# Shaping a minibinder against a bacterial cytochrome c

A cysteine is the most distinctive residue of this site on a bacterial cytochrome c. It belongs to a CXXCH motif, through which such proteins attach their heme. Around it lie phenylalanines, glycines and a few charged side chains.

Target sequence: MKNFGTGRRLAMGWAVFALTGGLLAGCDSSSSDSQNQQTQTTVGPEDQERIQKGLAISPVTLDFTGLDRNLVGLGSYIVNAQGGCSDCHTSPQFAAGGDPFQGQPEQTNTANFLAGGRSFGGGIVSRNITPDAQGLPMGLTYEAFLAVIRTGKKPDGSLLQVMPWPVFSKMRDADLRAVYEYLKAIPPAQPGSPPTPPPPTPPPYP

Starting binder, a helical minibinder of 76 residues: MKYDYKSLSDEEFDELYDEALDYLEENGIDPDDNVALVKGLFEFFMEHAEELNDEIAKFYVRLMLRIYDRRQEERQ

Here is the predicted structure of the unmutated complex.
């Protein structure tokens, strides 16, 4: 049985470097690629569109200080258009008059955005995922955040029981980084007070 | 999947609600235990989703919460 491990250490650079001299002529030829115009304008458009939509749809003002705007924008798209984080981590879920399931135009509760406080019974309450006093979402470093999403294990070793971490654990590392960077950019917030609920069909009061 | 999660009619939601409760009963999950209800609804969507990705997870979470909230109202 022969070992072929030496092939990985062969640098292709000398052959590629010699061939790059021929590519100079190819550069002029490729600029005349009239038959493929449409395909060249579509290289990498999906993430760019998601970033732009993400920046536009954030319900709260973002602080980009020290952050990558593209990651924050992608994170906003994931959080606000895809992941549904606000549906469980914002309490109340919608602003008054903003519940789309009642046929109303959707309005996020921006005052308590992602600050947690939704009760699921059994002592389980959604966590505040906004930045702490040190600017860390949930008080977690990215590594700790990633470990929670990937495994469902909180820093104290207990398992998340309601948060659907098995679904989110399948996300790419780049997307989870973008989510974390978005969470760094949102303002710190507190849970909504747990007031006596309004009547089931309250009159229009705002 | 059977429904367009982004635009369920009221009738489609009523059908989905009944299917979810039937799933819980078939699996011995008590819908009046709130923790078991949420976990059981998560399992229901994992079993019935053809595709689980970051693009549609929001709609599953929203449907789970609608079903949960409706069950709380019915227990009143």
């Amino acid at each position: 049985m022969k070992n072929f491990g030496t092939g990985r250490r062969l640098a292709m650079g000398w052959a590629v470097f010699a061939l790059t001299g021929g590519l100079l002529a190819g550069c002029d030829s490729s600029s005349s690629d009239s038959q493929n115009q449409q395909t060249q304008t579509t290289v990498g458009p999906e993430d760019q569109e998601r970033i732009q939509k993400g920046l536009a749809i954030s319900p709260v003002t973002l602080d980009f200080t020290g952050l990558d705007r593209n990651l924050v924008g992608l994170g906003s798209y994931i959080v606000n258009a895809q992941g549904g984080c606000s549906d469980c981590h914002t309490s109340p879920q919608f602003a008054a008059g903003g519940d789309p399931f009642q046929g109303q135009p959707e309005q996020t509760n921006t005052a308590n955005f992602l600050a947690g406080g939704r009760s699921f019974g059994g002592g389980i309450v959604s966590r505040n995922i906004t930045p702490d006093a040190q600017g860390l979402p949930m008080g977690l470093t990215y590594e700790a955040f990633l470990a929670v999403i990937r495994t469902g294990k909180k820093p104290d070793g207990s398992l998340l029981q309601v948060m659907p971490w098995p679904v989110f654990s399948k996300m790419r590392d780049a997307d989870l980084r973008a989510v974390y960077e978005y969470l760094k950019a949102i303002p710190p917030a507190q849970p909504g007070s747990p007031p006596t609920p309004p009547p089931p069909t309250p009159p229009p009061y705002p | 999947m059977k429904y367009d999660y982004k635009s369920l009619s009221d009738e489609e939601f009523d059908e989905l609600y009944d299917e979810a409760l039937d799933y819980l009963e078939e699996n011995g999950i008590d819908p009046d235990d709130n923790v078991a209800l949420v976990k059981g609804l998560f399992e229901f969507f994992m079993e019935h989703a053809e595709e689980l990705n970051d693009e549609i997870a929001k709609f599953y979470v929203r449907l789970m919460l609608r079903i949960y909230d409706r069950r709380q109202e019915e227990r009143q």

All structures and binding effects here are computed predictions, not experimental findings.

## The binder's third helix and the loop before it

In trial 1, predicted binding with E to D at position 55 and D to K at position 69 worsens. The first replacement shortens an acidic loop residue, and the second reverses a charge on the third helix. Neither this variant nor the starting design can be placed reliably on the target, so contacts cannot explain the loss. The starting design remains the best design so far.

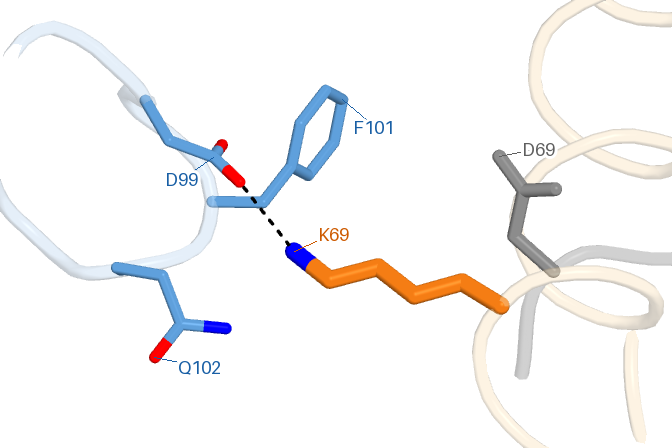
D to K at position 69 near target D99, F101 and Q102, with the old binder laid onto the new pose, the old side chain gray, the new one orange and target residues blue. Throughout, dashed lines are the polar contacts of just the one model drawn; the description keeps to bonds found in a majority of the models.

In trial 2, E to R at position 55 and K to R at position 58, when compared with the best design so far, produce roughly equivalent predicted binding. One reverses a loop charge, while the other keeps a positive charge on the helix. The binder's placement is still uncertain, and neither is kept.

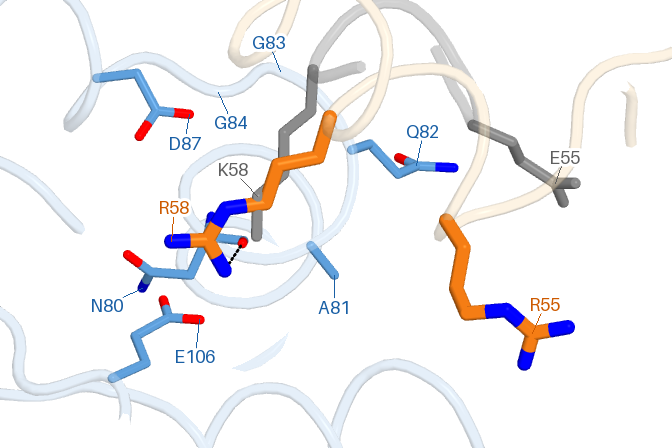
K to R at position 58 and E to R at position 55, with target residues including Q82, D87 and E106.

When trial 3 introduces V to K at position 61 and L to D at position 65, modelled binding is weakened. Both exchange a hydrophobic helix residue for a charged one, which would be costly to bury. Without a dependable pose that explanation is only an inference, and the pair is dropped.

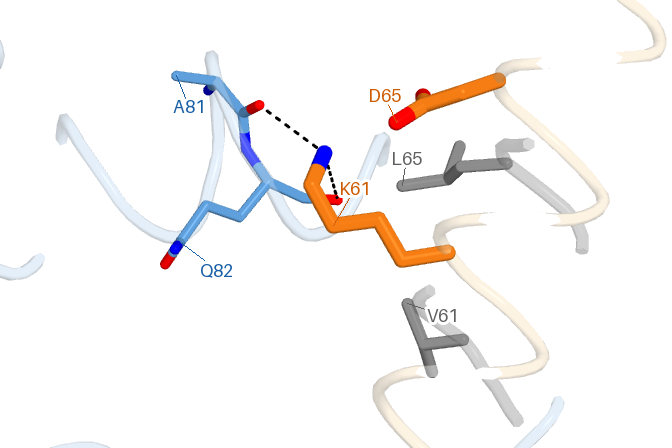
V to K at position 61 and L to D at position 65 near target A81 and Q82, with the old binder overlaid.

In trial 4, predicted binding with Y to K at position 68 worsens. This replacement comes alone, so the preference for an aromatic ring over a flexible, charged chain belongs to this position. No reliable pose shows why, and the tyrosine stays.

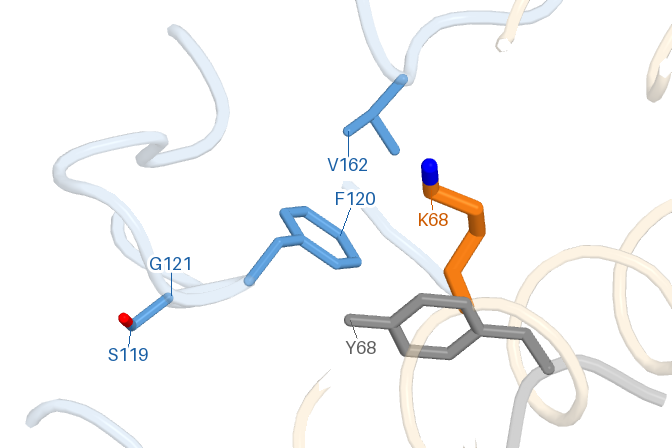
Y to K at position 68, with target S119, F120, G121 and V162.

## The binder's second helix and its surroundings

In trial 5, M to I at position 46 and D to L at position 54, when compared with the best design so far, produce much tighter predicted binding. The binder now settles into a well-defined pose. Its L54, in the loop, rests against target Q82, F168 and M171, while its I46, on the second helix, has no consistent partner.

Leucine plausibly suits this largely nonpolar patch better than aspartate, which prefers to stay in water. Neither replacement is tested alone, however, so the credit cannot be divided. Both are carried forward.

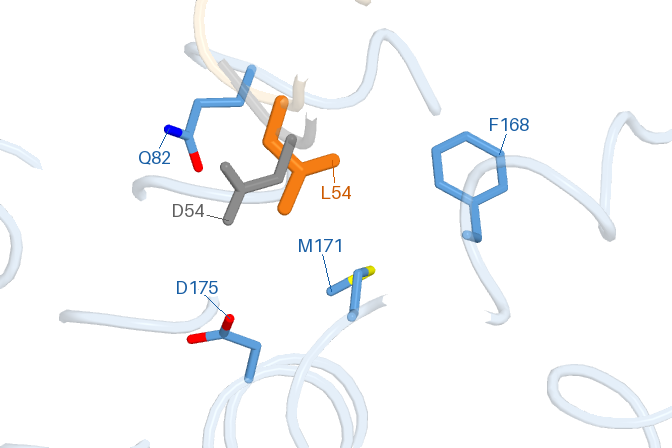
D to L at position 54, with target Q82, F168, M171 and D175.

When trial 6 introduces K to Q at position 39 and A to P at position 57, predicted binding is improved. Binder K39 lies against target Q161 and hydrogen bonds to it. Glutamine keeps a hydrogen bond there and adds one to that residue's backbone, perhaps because an amide can both donate and accept. At the start of the binder's third helix, A57 only grazes target Q82, whereas the more rigid proline also brushes target G83, V167 and F168.

The pose moves as well. Binder I46 meets target W14, binder L54 leaves target Q82 and M171, and binder E55 loses a salt bridge to target R50. No single change can claim the gain, and both replacements join the best design so far.

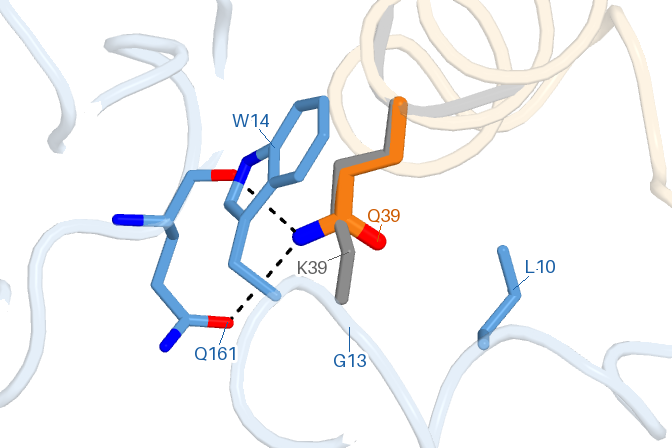
K to Q at position 39 near target L10, G13, W14 and Q161, with the old binder overlaid.

In trial 7, computed binding with V to Q at position 35 and A to S at position 36 worsens sharply. Binder V35 lightly touches target F120, I124 and V162, while glutamine settles against I124 alone. Position 36 has no lasting contact either way. The binder shifts, separating its I46, K58 and Y68 from target W14, A81 and F120, respectively. Those losses may outweigh the closer local contact, and the pair is discarded.

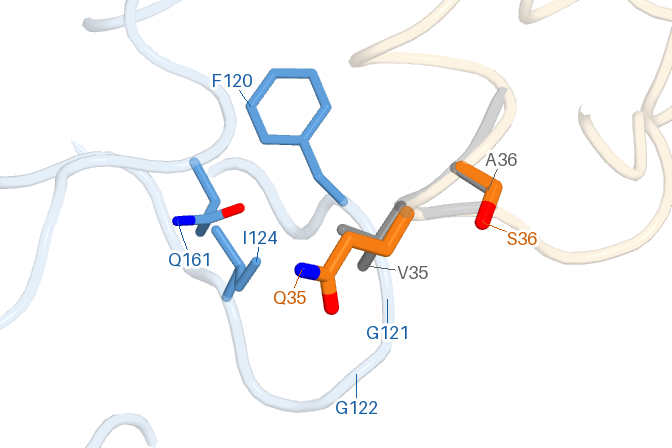
V to Q at position 35 and A to S at position 36 near target F120, I124 and Q161, with the old binder overlaid.

In trial 8, D to G at position 33 and R to E at position 66 produce much looser predicted binding than the best design so far, and the pose becomes uncertain. Beforehand, binder R66 lies against target F101, while binder D33 sits in a loop without a steady partner. Arginine generally suits an aromatic face better than glutamate does, though glycine could also loosen the loop. Neither is retained.

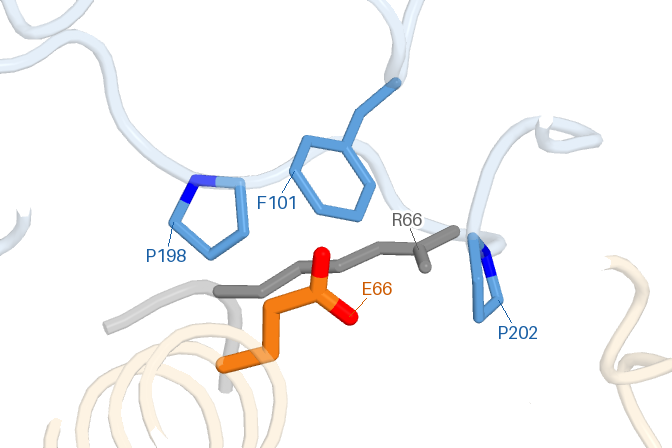
R to E at position 66, with target F101, P198 and P202.

When trial 9 introduces F to D at position 42 and M to I at position 64, modelled binding is greatly weakened. Binder F42 presses against target P164, a commonly favorable pairing of aromatic ring and proline, whereas aspartate merely skims target V167. Isoleucine loses binder M64's faint contact with target C88, the motif cysteine.

As the pose shifts, binder V38, I46 and R62 lose their packing against target F120, W14 and F101, respectively. Placing a charge on a nonpolar surface is a likely cause, though not an isolated one, and both replacements are rejected.

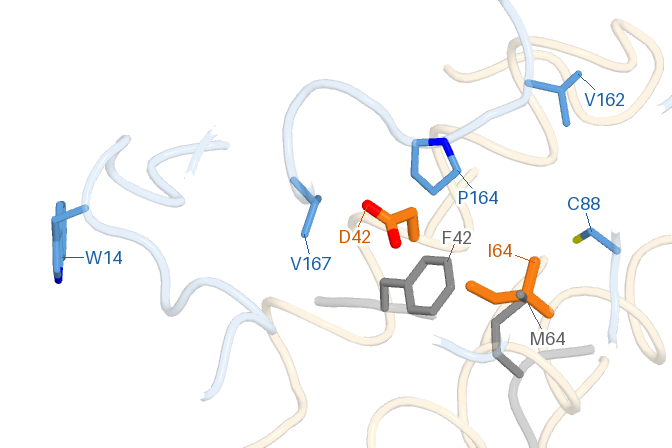
F to D at position 42 and M to I at position 64, with target W14, C88, V162, P164 and V167.

In trial 10, predicted binding with I to V at position 29 and N to R at position 34 worsens greatly. Position 29, in a loop, has no stable target contact in either form. Binder N34 brushes target F120 and G121, and arginine sits more firmly on G121. The binder moves so that its V35 meets target Q161, but its V38, I46 and K58 part from target F120, W14 and A81. The exchange appears unfavorable, and the pair is left behind.

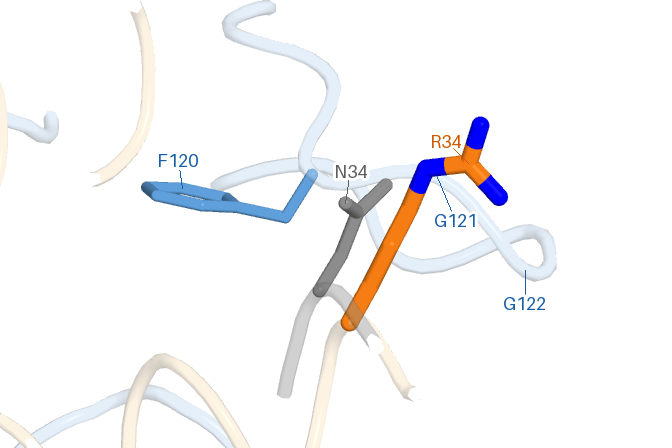
N to R at position 34, with target F120, G121 and G122.

In trial 11, I to Q at position 29 and E to L at position 43, when compared with the best design so far, produce far looser computed binding. Position 29 again finds no steady partner, and leucine loses binder E43's slight touch on target G13. A shift takes binder I46 off target W14 and binder L65 off target R118. Direct contacts explain little here. Binder I29 might support the fold, but neither of its replacements is tested alone. The best design so far stands.

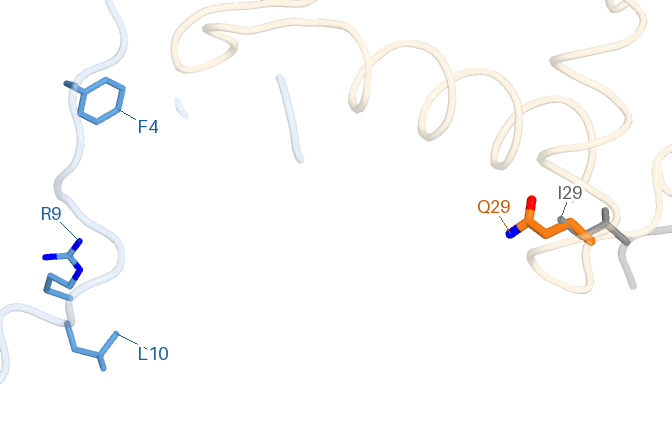
I to Q at position 29, with target F4, R9 and L10.

## Around the middle of the binder's third helix

When trial 12 introduces Y to E at position 23 and L to Q at position 63, predicted binding is severely weakened. Neither original residue contacts the target consistently, nor does the new glutamate on the first helix. The glutamine just reaches target F101, and the pose moves binder I46 away from target W14. These small changes hardly account for the drop, so the polar side chains may instead disturb the binder's own packing. Both are dropped.

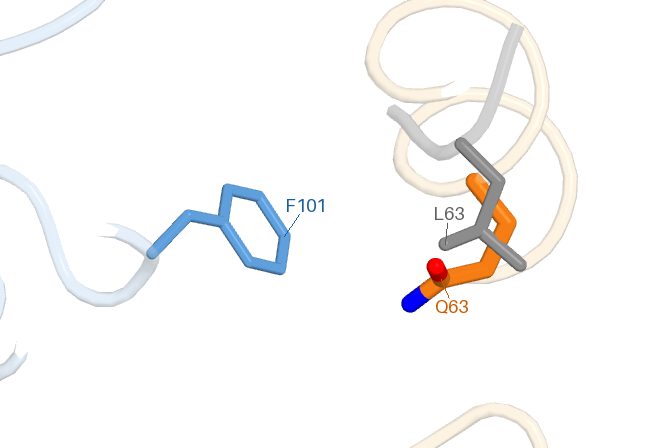
L to Q at position 63, with target F101.

In trial 13, modelled binding with G to P at position 28 and L to N at position 65 worsens steeply, leaving no reliable pose. Binder L65 nestles among target D87, C88, R118 and F120, while binder G28 is a loop residue with no regular partner. Asparagine here and aspartate in trial 3 both accompany losses, suggesting that position 65 needs a hydrophobic side chain. Each comes with a second replacement, however, and proline could strain the loop. Neither change is kept.

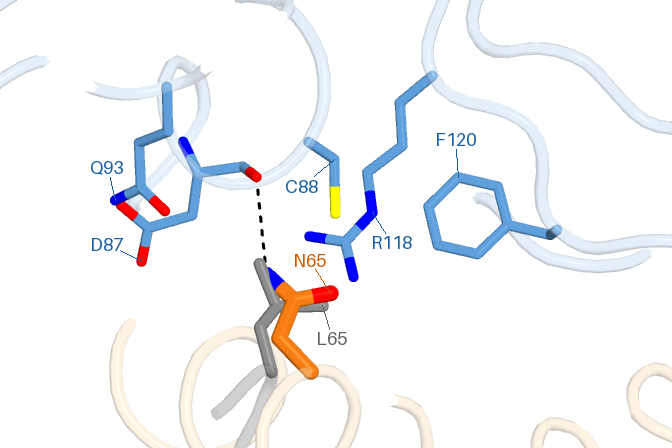
L to N at position 65, with target D87, C88, Q93, R118 and F120.

In trial 14, V to I at position 61, when compared with the best design so far, produces tighter predicted binding. Valine lightly touches target G83, G84, D87 and C88. Isoleucine keeps those contacts and just reaches target F168. Its extra carbon probably fills a small gap without the charge that lysine brings in trial 3. Binder I46 loses target W14 here too, so that contact seems dispensable. The replacement is carried forward.

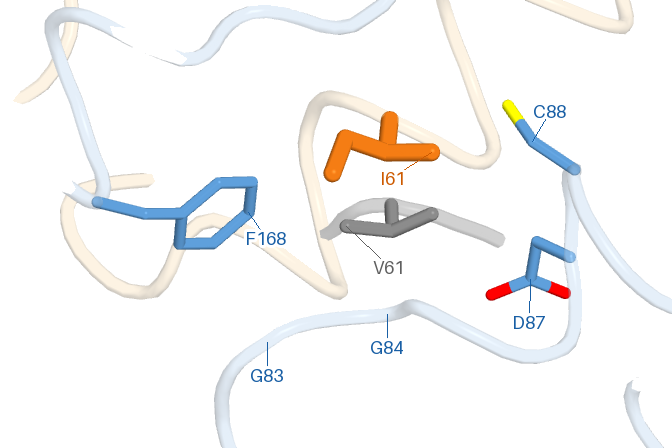
V to I at position 61, with target G83, G84, D87, C88 and F168.

When trial 15 introduces E to Q at position 55 and Y to H at position 60, predicted binding is greatly weakened. Position 55 has no steady contact before or after. Histidine loses binder Y60's light touch on target V167, while binder I61 sits more closely against target G84. The contacts do not explain so large a loss, and the pair is discarded.

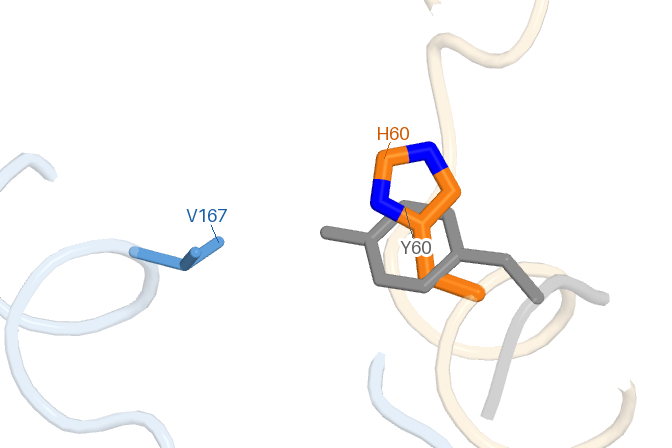
Y to H at position 60, with target V167.

## The whole interface

The best design overall comes from trial 14 and is predicted to bind far better than the start. It carries K to Q at position 39, M to I at position 46, D to L at position 54, A to P at position 57 and V to I at position 61.

Final sequence: MKYDYKSLSDEEFDELYDEALDYLEENGIDPDDNVALVQGLFEFFIEHAEELNLEIPKFYIRLMLRIYDRRQEERQ

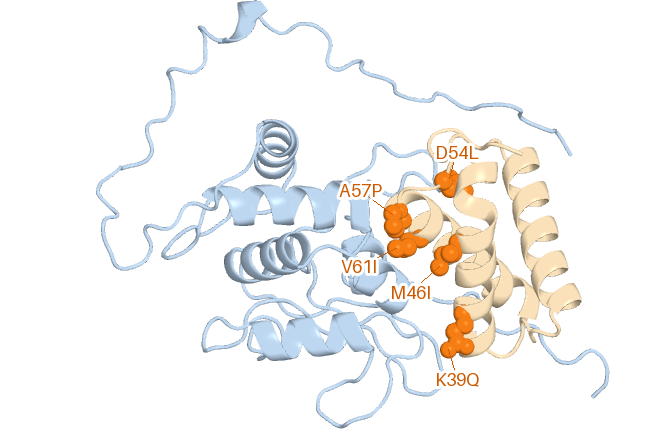
The final complex, with the target pale blue, the binder pale orange and side chains that differ from the start as orange spheres.

The predictions favor a hydrophobic face spanning two binder helices. On the second, V38 covers target F120 and V162, aromatic F42 meets target P164, and I46 rests on target V167. On the third, L65 fits beside target C88 and F120, isoleucine is preferred to valine at position 61, and Y68 lies against target F120 while hydrogen bonding to its backbone. In the connecting loop, binder I56 sits on target Q82.

Around this face, they favor matched polar groups. Binder Q39 and the backbone of binder K58 hydrogen bond to the backbones of target Q161 and Q82, respectively. The binder's positive K58 and R62 pair with target D87, and R62 also pairs with target E106. Binder R62 and R66 lie against target F101, and the binder's negative D69 meets target R118.

With the caution that most replacements come in pairs, the predictions favor keeping binder L54 and P57 and avoiding charged or small polar side chains at positions 42, 61, 65 and 68. They also argue against reversing the charges at positions 66 and 69, and against treating binder Y23, I29, Y60 or L63 as free to change simply because they make little contact with the target.